# Editing a nanobody against a Chloroflexota SAP domain-containing protein

The surface covered by this nanobody spanned helices, loops and both chain ends of its target, a SAP domain-containing protein from Chloroflexota. It mixed hydrophobic side chains with acidic and basic ones.

Target sequence: MDFEEFLQHFRSDDLSYALKSLELPTTGNKPDRVSRLVDLEKNGTEVKQILRAFRVDDVKRAAKSVGLI

Starting nanobody: QVQLQESGGGLVQAGGSLRLSCAASGSIFTIFMMGWYRQAPGKEREQVAGIFVSGLINYADSVKGRFTISRDNDTVYLQMNSLKPEDTAVYYCAAHVFSRNRPLRLLLYWGQGTQVTVSS

This is the structural model for those sequences.
């Protein structure tokens, strides 16, 4: 599993919340929102900074979905 | 290449306490999650506790209220209080680490394990 695949386990509203926290556009569908966060990482933003932009319960749900908890 | 080294296991009487440590070293890019797993003889390995880079903490129901996971940089700790004989197991540290090269792959590393024995 890679970082983009992990981001697919969030809901579109979760992605929107994280984008807003990072002062990025929230427009578009789920693939657009995932792509925007992936591009942010490619442009030098650390994975931990991106993941900390999500709410704790959103991260917990995604982690359960991939079998980490 | 990530190496995990556990310490702090041993023999303790029921009701006692132990503190496990796990230090991660080597070529570390991003630790997504560190956690503790345990395996008793004849049983499958089970997750005990995990701590995520985001600050999320998760516990198995069987240890809630008795065990506390914490993290200091690349070292994770497990404080085990009110130990019971059924906590007897080999305790393993694990780390899920993102690779440095893209695509950022989530890689799983294991420690060698430390024995915890709780006598009645």
């Amino acid at each position: 599993m890679d970082f983009e695949e992990f981001l697919q386990h969030f809901r579109s509203d979760d992605l929107s919340y994280a984008l807003k926290s990072l002062e990025l556009p929230t427009t578009g569908n789920k693939p657009d929102r995932v792509s925007r966060l992936v591009d942010l990482e490619k442009n030098g933003t650390e994975v931990k900074q991106i993941l900390r932009a999500f709410r704790v319960d959103d991260v917990k749900r995604a982690a359960k979905s991939v079998g980490l908890i | 290449q990530v190496q995990l080294q556990e310490s702090g296991g041993g023999l303790v009487q029921a009701g006692g306490s132990l503190r496990l440590s796990c230090a991660a070293s080597g070529s570390i890019f991003t630790i997504f999650m560190m956690g503790w797993y345990r395996q008793a003889p004849g049983k499958e390995r089970e997750q005990v506790a995990g701590i995520f880079v985001s600050g999320l903490i998760n516990y198995a129901d069987s240890v809630k209220g008795r065990f506390t996971i914490s993290r200091d940089n690349d070292t994770v700790y497990l404080q085990m209080n009110s130990l019971k004989p059924e906590d007897t197991a080999v305790y393993y540290c694990a780390a899920h680490v993102f690779s440095r090269n893209r695509p950022l792959r989530l890689l799983l590393y294991w420690g060698q394990g430390t024995q915890v024995t709780v006598s009645s």

Residues are numbered sequentially along each chain, without an antibody numbering scheme; CDR1, CDR2 and CDR3 are the binder's variable loops. All structures and binding changes were computed, and none was measured in a laboratory. Each trial edited the current lead, meaning the best design so far.

## Trial 1: arginine 102 to glutamine

With arginine 102 changed to glutamine, predicted binding was greatly reduced. In CDR3, Arg102 had formed a salt bridge and a hydrogen bond with target Glu41, the latter to its backbone, while resting against target Lys42. The variant could not be placed reliably on the target. Glutamine is shorter and uncharged, so lost reach or charge was a likely cause.

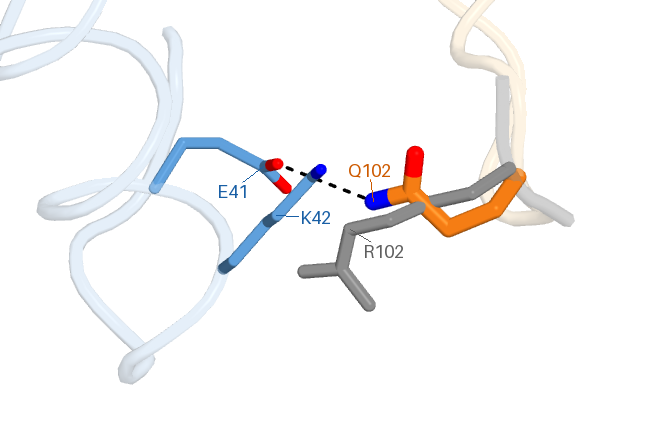
Arginine 102 to glutamine, with the old side chain gray, the new one orange, and target Glu41 and Lys42 blue. The close-ups each come from a single predicted structure, whose polar contacts are dashed; the discussion ignores those that don't recur across predictions.

## Trial 2: proline 103 to valine

The proline 103 to valine variant and the current lead were predicted to bind about equally. Either small nonpolar residue at this CDR3 position touched target Asp2. Other contacts shifted at no net cost: binder Asn58 left target Ile69, and binder Arg102 lost its hydrogen bond to the target backbone. The edit was not kept.

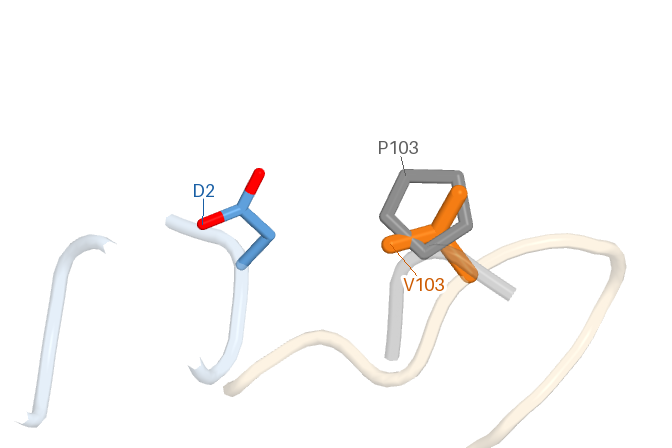
Proline 103 to valine, beside target Asp2.

## Trial 3: histidine 96 to leucine

Applied to the current lead, histidine 96 to leucine strongly disfavored predicted binding. His96 in CDR3 had lain against target Leu68, and no dependable complex emerged without it. Although leucine seems a natural partner for another leucine, histidine's flat ring or polarity may have been needed here.

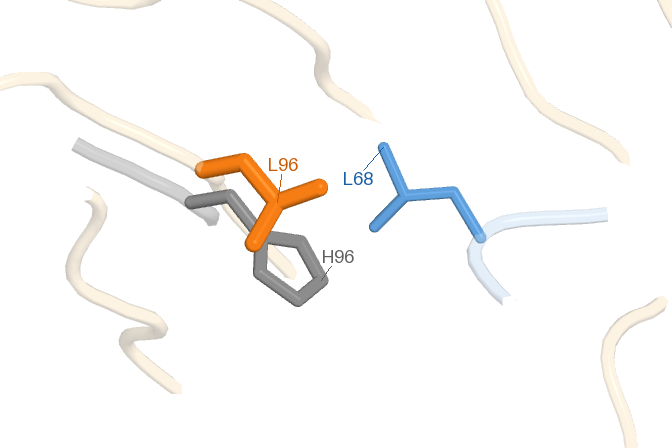
Histidine 96 to leucine, beside target Leu68.

## Trial 4: asparagine 58 to serine, leucine 104 to isoleucine

With asparagine 58 changed to serine and leucine 104 to isoleucine, binding was expected to weaken. In CDR2, the shorter serine lost asparagine's contact with target Ile69. In CDR3, isoleucine retained leucine's contacts with target Phe3 and Glu41 and added Val47. The loss could not be assigned to either edit alone.

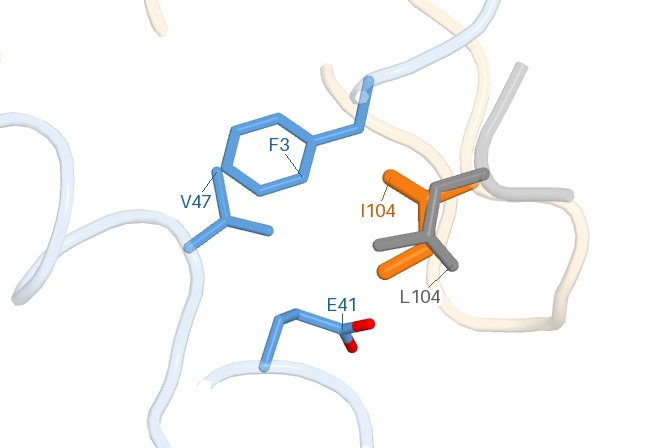
Leucine 104 to isoleucine, among target Phe3, Glu41 and Val47.

## Trial 5: phenylalanine 98 to serine

The phenylalanine 98 to serine variant was predicted to bind far more weakly than the current lead. Phe98 in CDR3 had covered target Phe3 and Val47, whereas the variant had no convincing placement. A small polar side chain probably could not bury this hydrophobic patch.

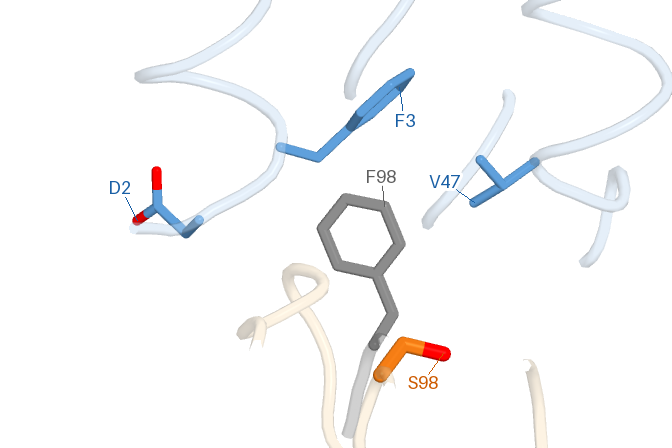
Phenylalanine 98 to serine, near target Asp2, Phe3 and Val47.

## Trial 6: asparagine 58 to glycine

Changing asparagine 58 to glycine strongly disfavored modelled binding. Asn58 had touched target Ile69, and with glycine the binder's position became uncertain. That contact had vanished harmlessly in trial 2, so added flexibility in CDR2 may have mattered more.

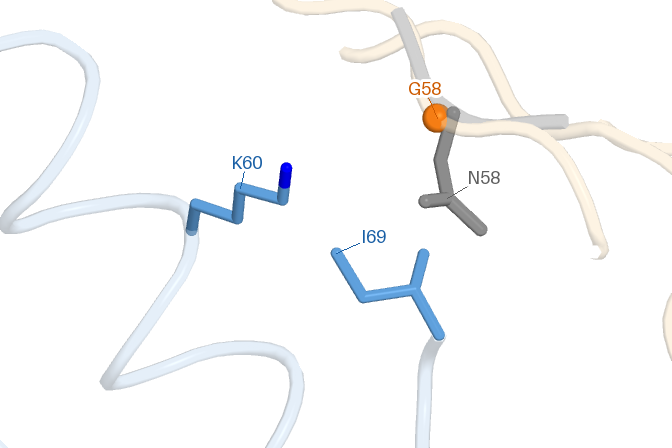
Asparagine 58 to glycine, near target Lys60 and Ile69.

## Trial 7: phenylalanine 52 to glutamate

With phenylalanine 52 changed to glutamate, predicted binding fell sharply. The CDR2 ring had rested on target Ala63, Leu68 and Ile69; the variant gave no trustworthy complex. Burying a negative charge among those nonpolar side chains was probably costly.

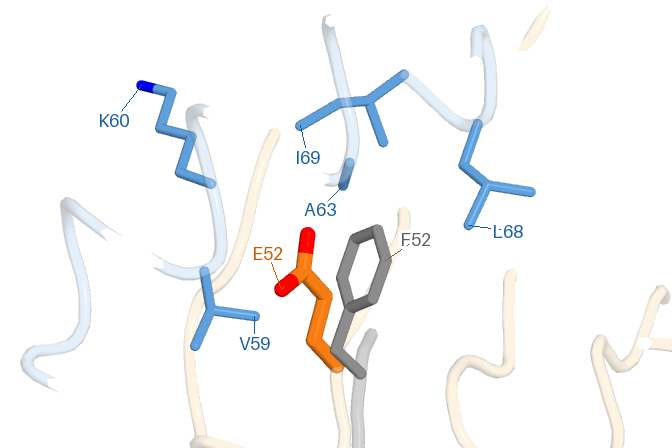
Phenylalanine 52 to glutamate, near target Ala63, Leu68 and Ile69.

## Trial 8: leucine 56 to phenylalanine, leucine 104 to aspartate

The variant combining leucine 56 to phenylalanine and leucine 104 to aspartate was predicted to bind much more weakly. Leu56 in CDR2 had met target Val56, Val59 and Lys60, while binder Leu104 had met target Phe3 and Glu41. The new contacts could not be established. Crowding at position 56 and repulsion between aspartate and target Glu41 were both plausible.

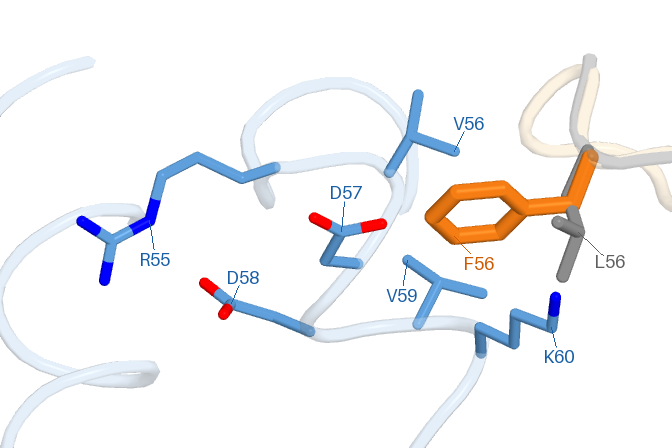
Leucine 56 to phenylalanine, with the variant overlaid on the earlier pose near target Val56, Val59 and Lys60.

## Trial 9: phenylalanine 32 to leucine

Applied to the current lead, phenylalanine 32 to leucine strongly favored predicted binding. Phe32 in CDR1 had pressed against target Phe6, Leu51 and Leu68, which leucine only grazed. Binder framework residue Gln47 gained contact with target Ile69. These contacts did not readily explain so large a gain, though a smaller hydrophobic side chain may have relieved crowding. This variant became the current lead.

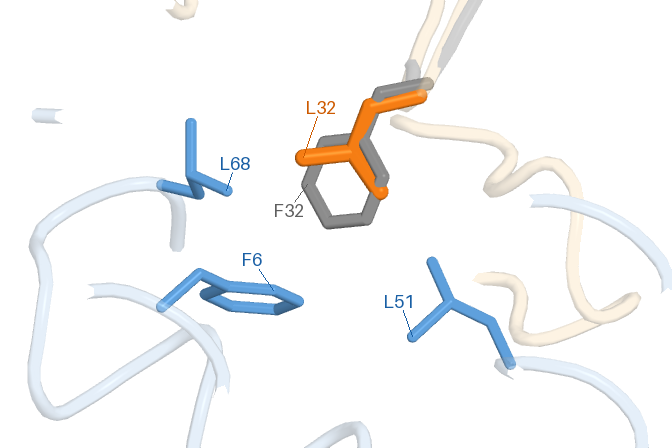
Phenylalanine 32 to leucine, facing target Phe6, Leu51 and Leu68.

## Trial 10: phenylalanine 98 to tryptophan, arginine 102 to tryptophan

With phenylalanine 98 and arginine 102 both changed to tryptophan, computed binding dropped steeply. Binder Trp98 kept target Phe3 and Val47 and also reached Asp2 and Phe6. Binder Trp102 lay against target Val38 and Lys42 but lost the salt bridge to Glu41. That loss was a likely cause, although excess bulk at position 98 could not be excluded.

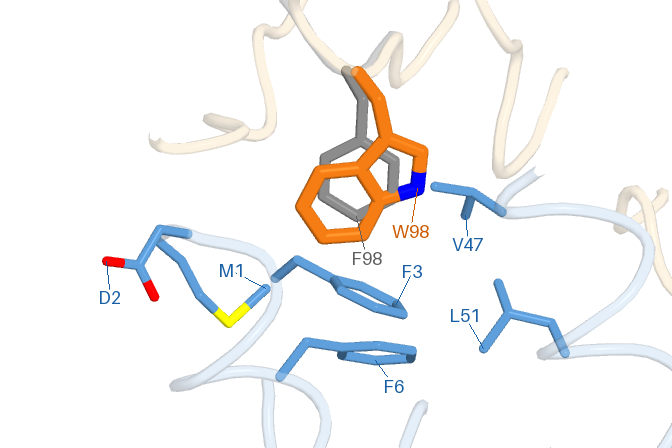
Phenylalanine 98 to tryptophan, among target Asp2, Phe3, Phe6 and Val47.

## Trial 11: asparagine 58 to glycine, phenylalanine 98 to isoleucine

The variant with asparagine 58 to glycine and phenylalanine 98 to isoleucine was expected to bind far more weakly than the current lead. The original residues had touched target Ile69 and the Phe3–Val47 patch, respectively, and no reliable arrangement replaced these contacts. Glycine had already been damaging alone, so this revealed little about isoleucine.

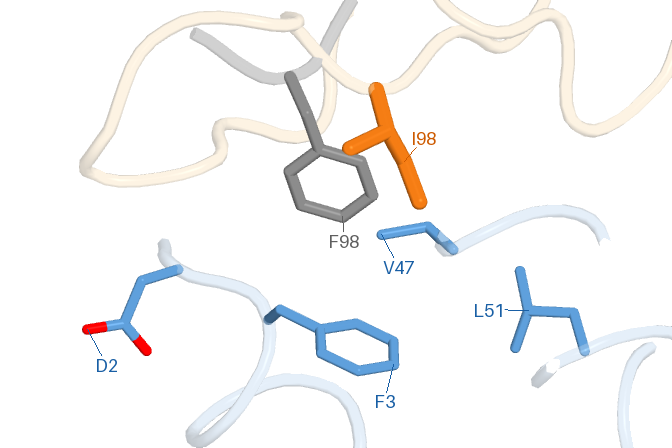
Phenylalanine 98 to isoleucine, near target Phe3, Val47 and Leu51.

## Trial 12: serine 54 to methionine

Changing serine 54 to methionine was roughly neutral for predicted binding. Ser54 in CDR2 had touched target Leu51, and methionine also reached Arg52, Val56 and Val59. However, binder Val53 lost its backbone hydrogen bond to target Arg52, perhaps offsetting the added packing. The edit was not kept.

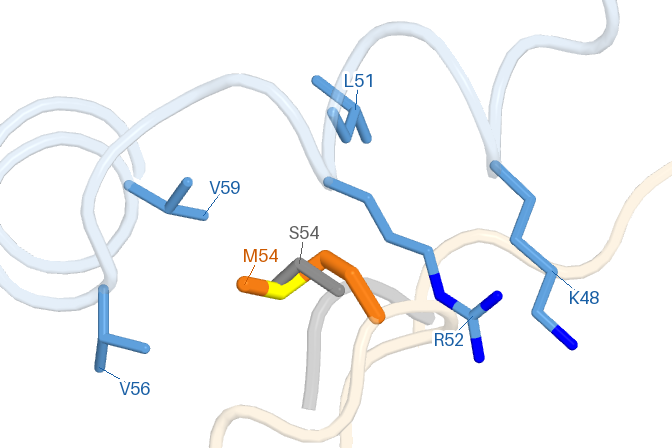
Serine 54 to methionine, among target Leu51, Arg52, Val56 and Val59.

## Trial 13: arginine 102 to lysine

With arginine 102 changed to lysine, predicted binding was reduced. Lysine preserved the salt bridge to target Glu41 but lost the hydrogen bond to its backbone and the contact with Lys42. The penalty was milder than for glutamine, suggesting that positive charge supplied part of arginine's value and its longer, broader shape the rest.

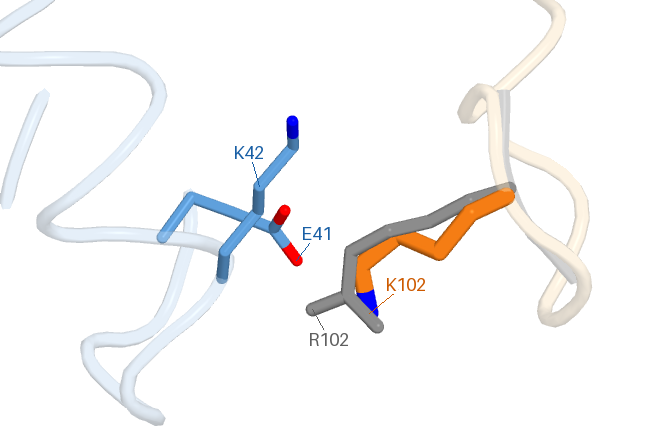
Arginine 102 to lysine, beside target Glu41 and Lys42.

## Trial 14: glycine 55 to serine, arginine 102 to glycine

The variant pairing glycine 55 to serine with arginine 102 to glycine was modelled as a much weaker binder. Position 55 in CDR2 made no lasting target contact before or after, while position 102 lost its hold on target Glu41 and Lys42. Binder Arg100 formed a salt bridge with Glu41 instead, without rescuing the design. Losing Arg102 was the likelier cause, though the edits were not separated.

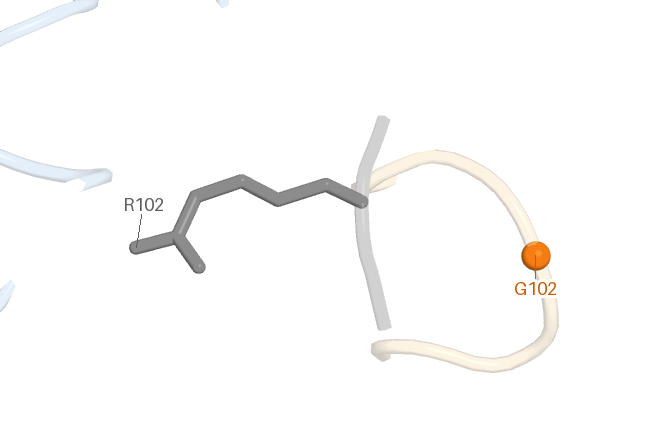
Arginine 102 to glycine, with the old binder overlaid on the new pose and no target residue near enough to draw.

## Trial 15: serine 54 to phenylalanine

Applied to the current lead, serine 54 to phenylalanine disfavored predicted binding. The ring kept target Leu51 and added Val59, while binder Val53 again lost its hydrogen bond. Unlike methionine, phenylalanine made no contact with target Arg52, and its rigid bulk may have fitted less easily.

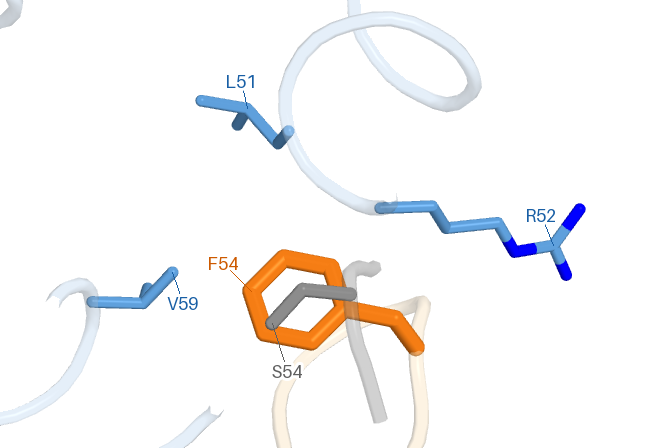
Serine 54 to phenylalanine, near target Leu51, Arg52 and Val59.

## Trial 16: leucine 104 to serine

With leucine 104 changed to serine, expected binding was greatly reduced. The backbone-to-backbone hydrogen bond with target Phe3 survived, but packing against Phe3 and Glu41 disappeared. This position apparently needed a hydrophobic side chain as well as the backbone pairing.

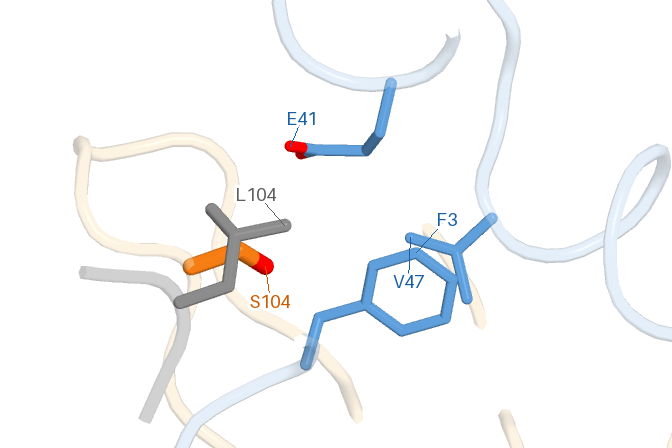
Leucine 104 to serine, near target Phe3, Glu41 and Val47.

## Trial 17: serine 54 to valine

The serine 54 to valine variant was predicted to bind about as well as the current lead. Valine added target Arg52 and Val59 to the existing Leu51 contact. Binder Val53 lost its hydrogen bond and binder Gln47 left target Ile69, so gains and losses may have cancelled. The edit was not kept.

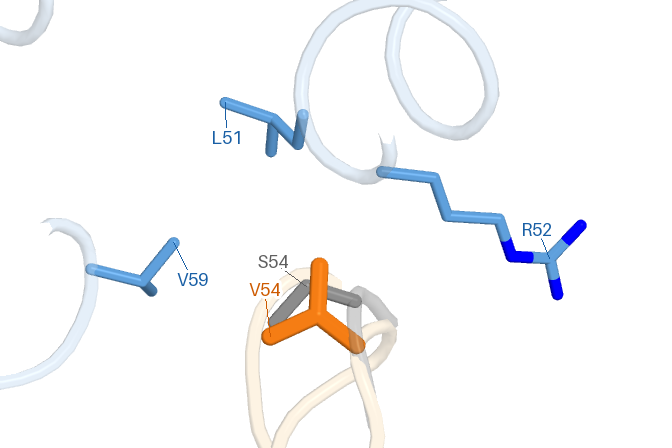
Serine 54 to valine, near target Leu51, Arg52 and Val59.

## Trial 18: leucine 104 to isoleucine, leucine 106 to isoleucine

Changing leucines 104 and 106 to isoleucine strongly disfavored computed binding. Both CDR3 residues kept their backbone hydrogen bonds, to target Phe3 and Met1 respectively. Ile104 added target Val47, and the side chain at 106 shifted from target Met1 to Phe6. Binder Thr30, Ser54 and Pro103 lost contacts, suggesting that branching nearer the backbone altered how the binder sat.

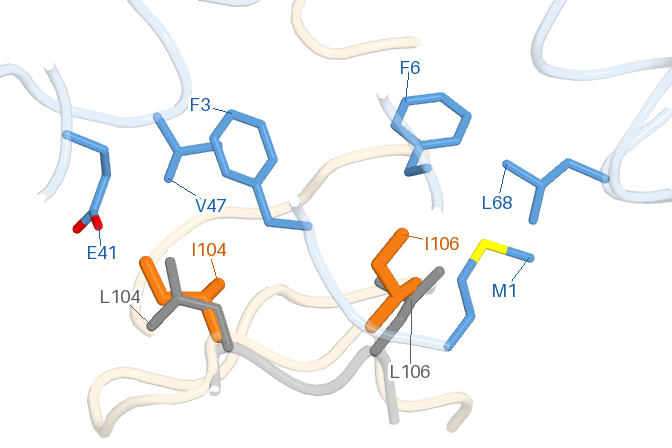
Leucines 104 and 106 to isoleucine, near target Met1, Phe3, Phe6, Glu41 and Val47.

## Trial 19: serine 54 to threonine, leucine 56 to alanine

With serine 54 changed to threonine and leucine 56 to alanine, predicted binding was enhanced. Threonine left target Leu51 for Val56 and Val59 and hydrogen-bonded to the backbone of target Val56. Alanine kept target Val56 and Lys60 but gave up Val59. The smaller residue may have made room for threonine, although neither edit was tested alone. Both were carried forward.

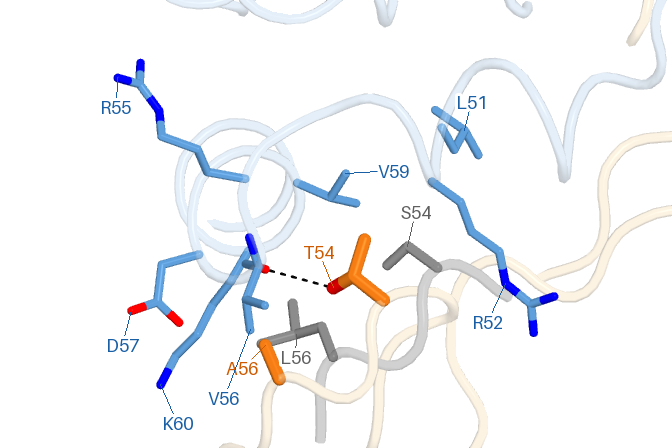
Serine 54 to threonine and leucine 56 to alanine, near target Leu51, Val56, Val59 and Lys60.

## The resulting design

The best design combined phenylalanine 32 to leucine, serine 54 to threonine and leucine 56 to alanine. Its interface was modelled with confidence, and its predicted binding was far better than at the start.

Final nanobody: QVQLQESGGGLVQAGGSLRLSCAASGSIFTILMMGWYRQAPGKEREQVAGIFVTGAINYADSVKGRFTISRDNDTVYLQMNSLKPEDTAVYYCAAHVFSRNRPLRLLLYWGQGTQVTVSS

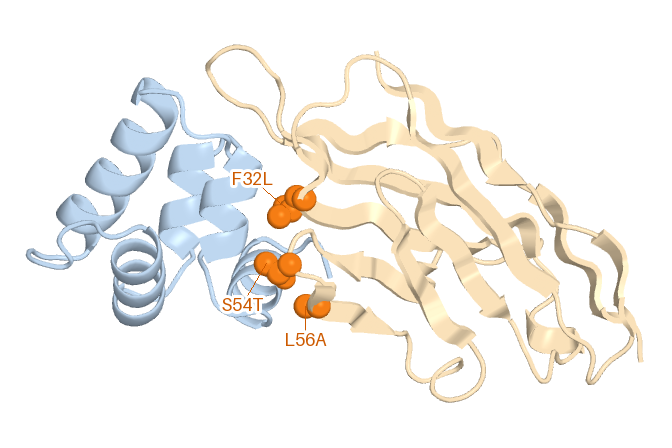
The final complex, with the target pale blue, the binder pale orange and the edited side chains as orange spheres.

## What this target wants from a binder

The predictions favored nonpolar side chains of suitable size over the target's hydrophobic surface: binder Phe98 and Leu104 around target Phe3, and binder Phe52 against target Ala63 and Ile69. At binder position 32, leucine was preferred to the larger phenylalanine.

Among polar residues, they favored binder Arg102 opposite target Glu41, His96 against target Leu68, and retention of binder Asn58. In CDR2, threonine 54 paired with a small alanine 56 offered a hydrogen bond to the target backbone. Binder Leu104 and Leu106 also paired their backbones with the target's N terminus.

The predictions argued against removing the charge at binder position 102, putting small polar or acidic residues at 52, 98 or 104, and placing leucine at 96, glycine at 58 or phenylalanine at 54. Even isoleucines at 104 and 106 together fared poorly, and extra contacts alone were no assurance of better predicted binding.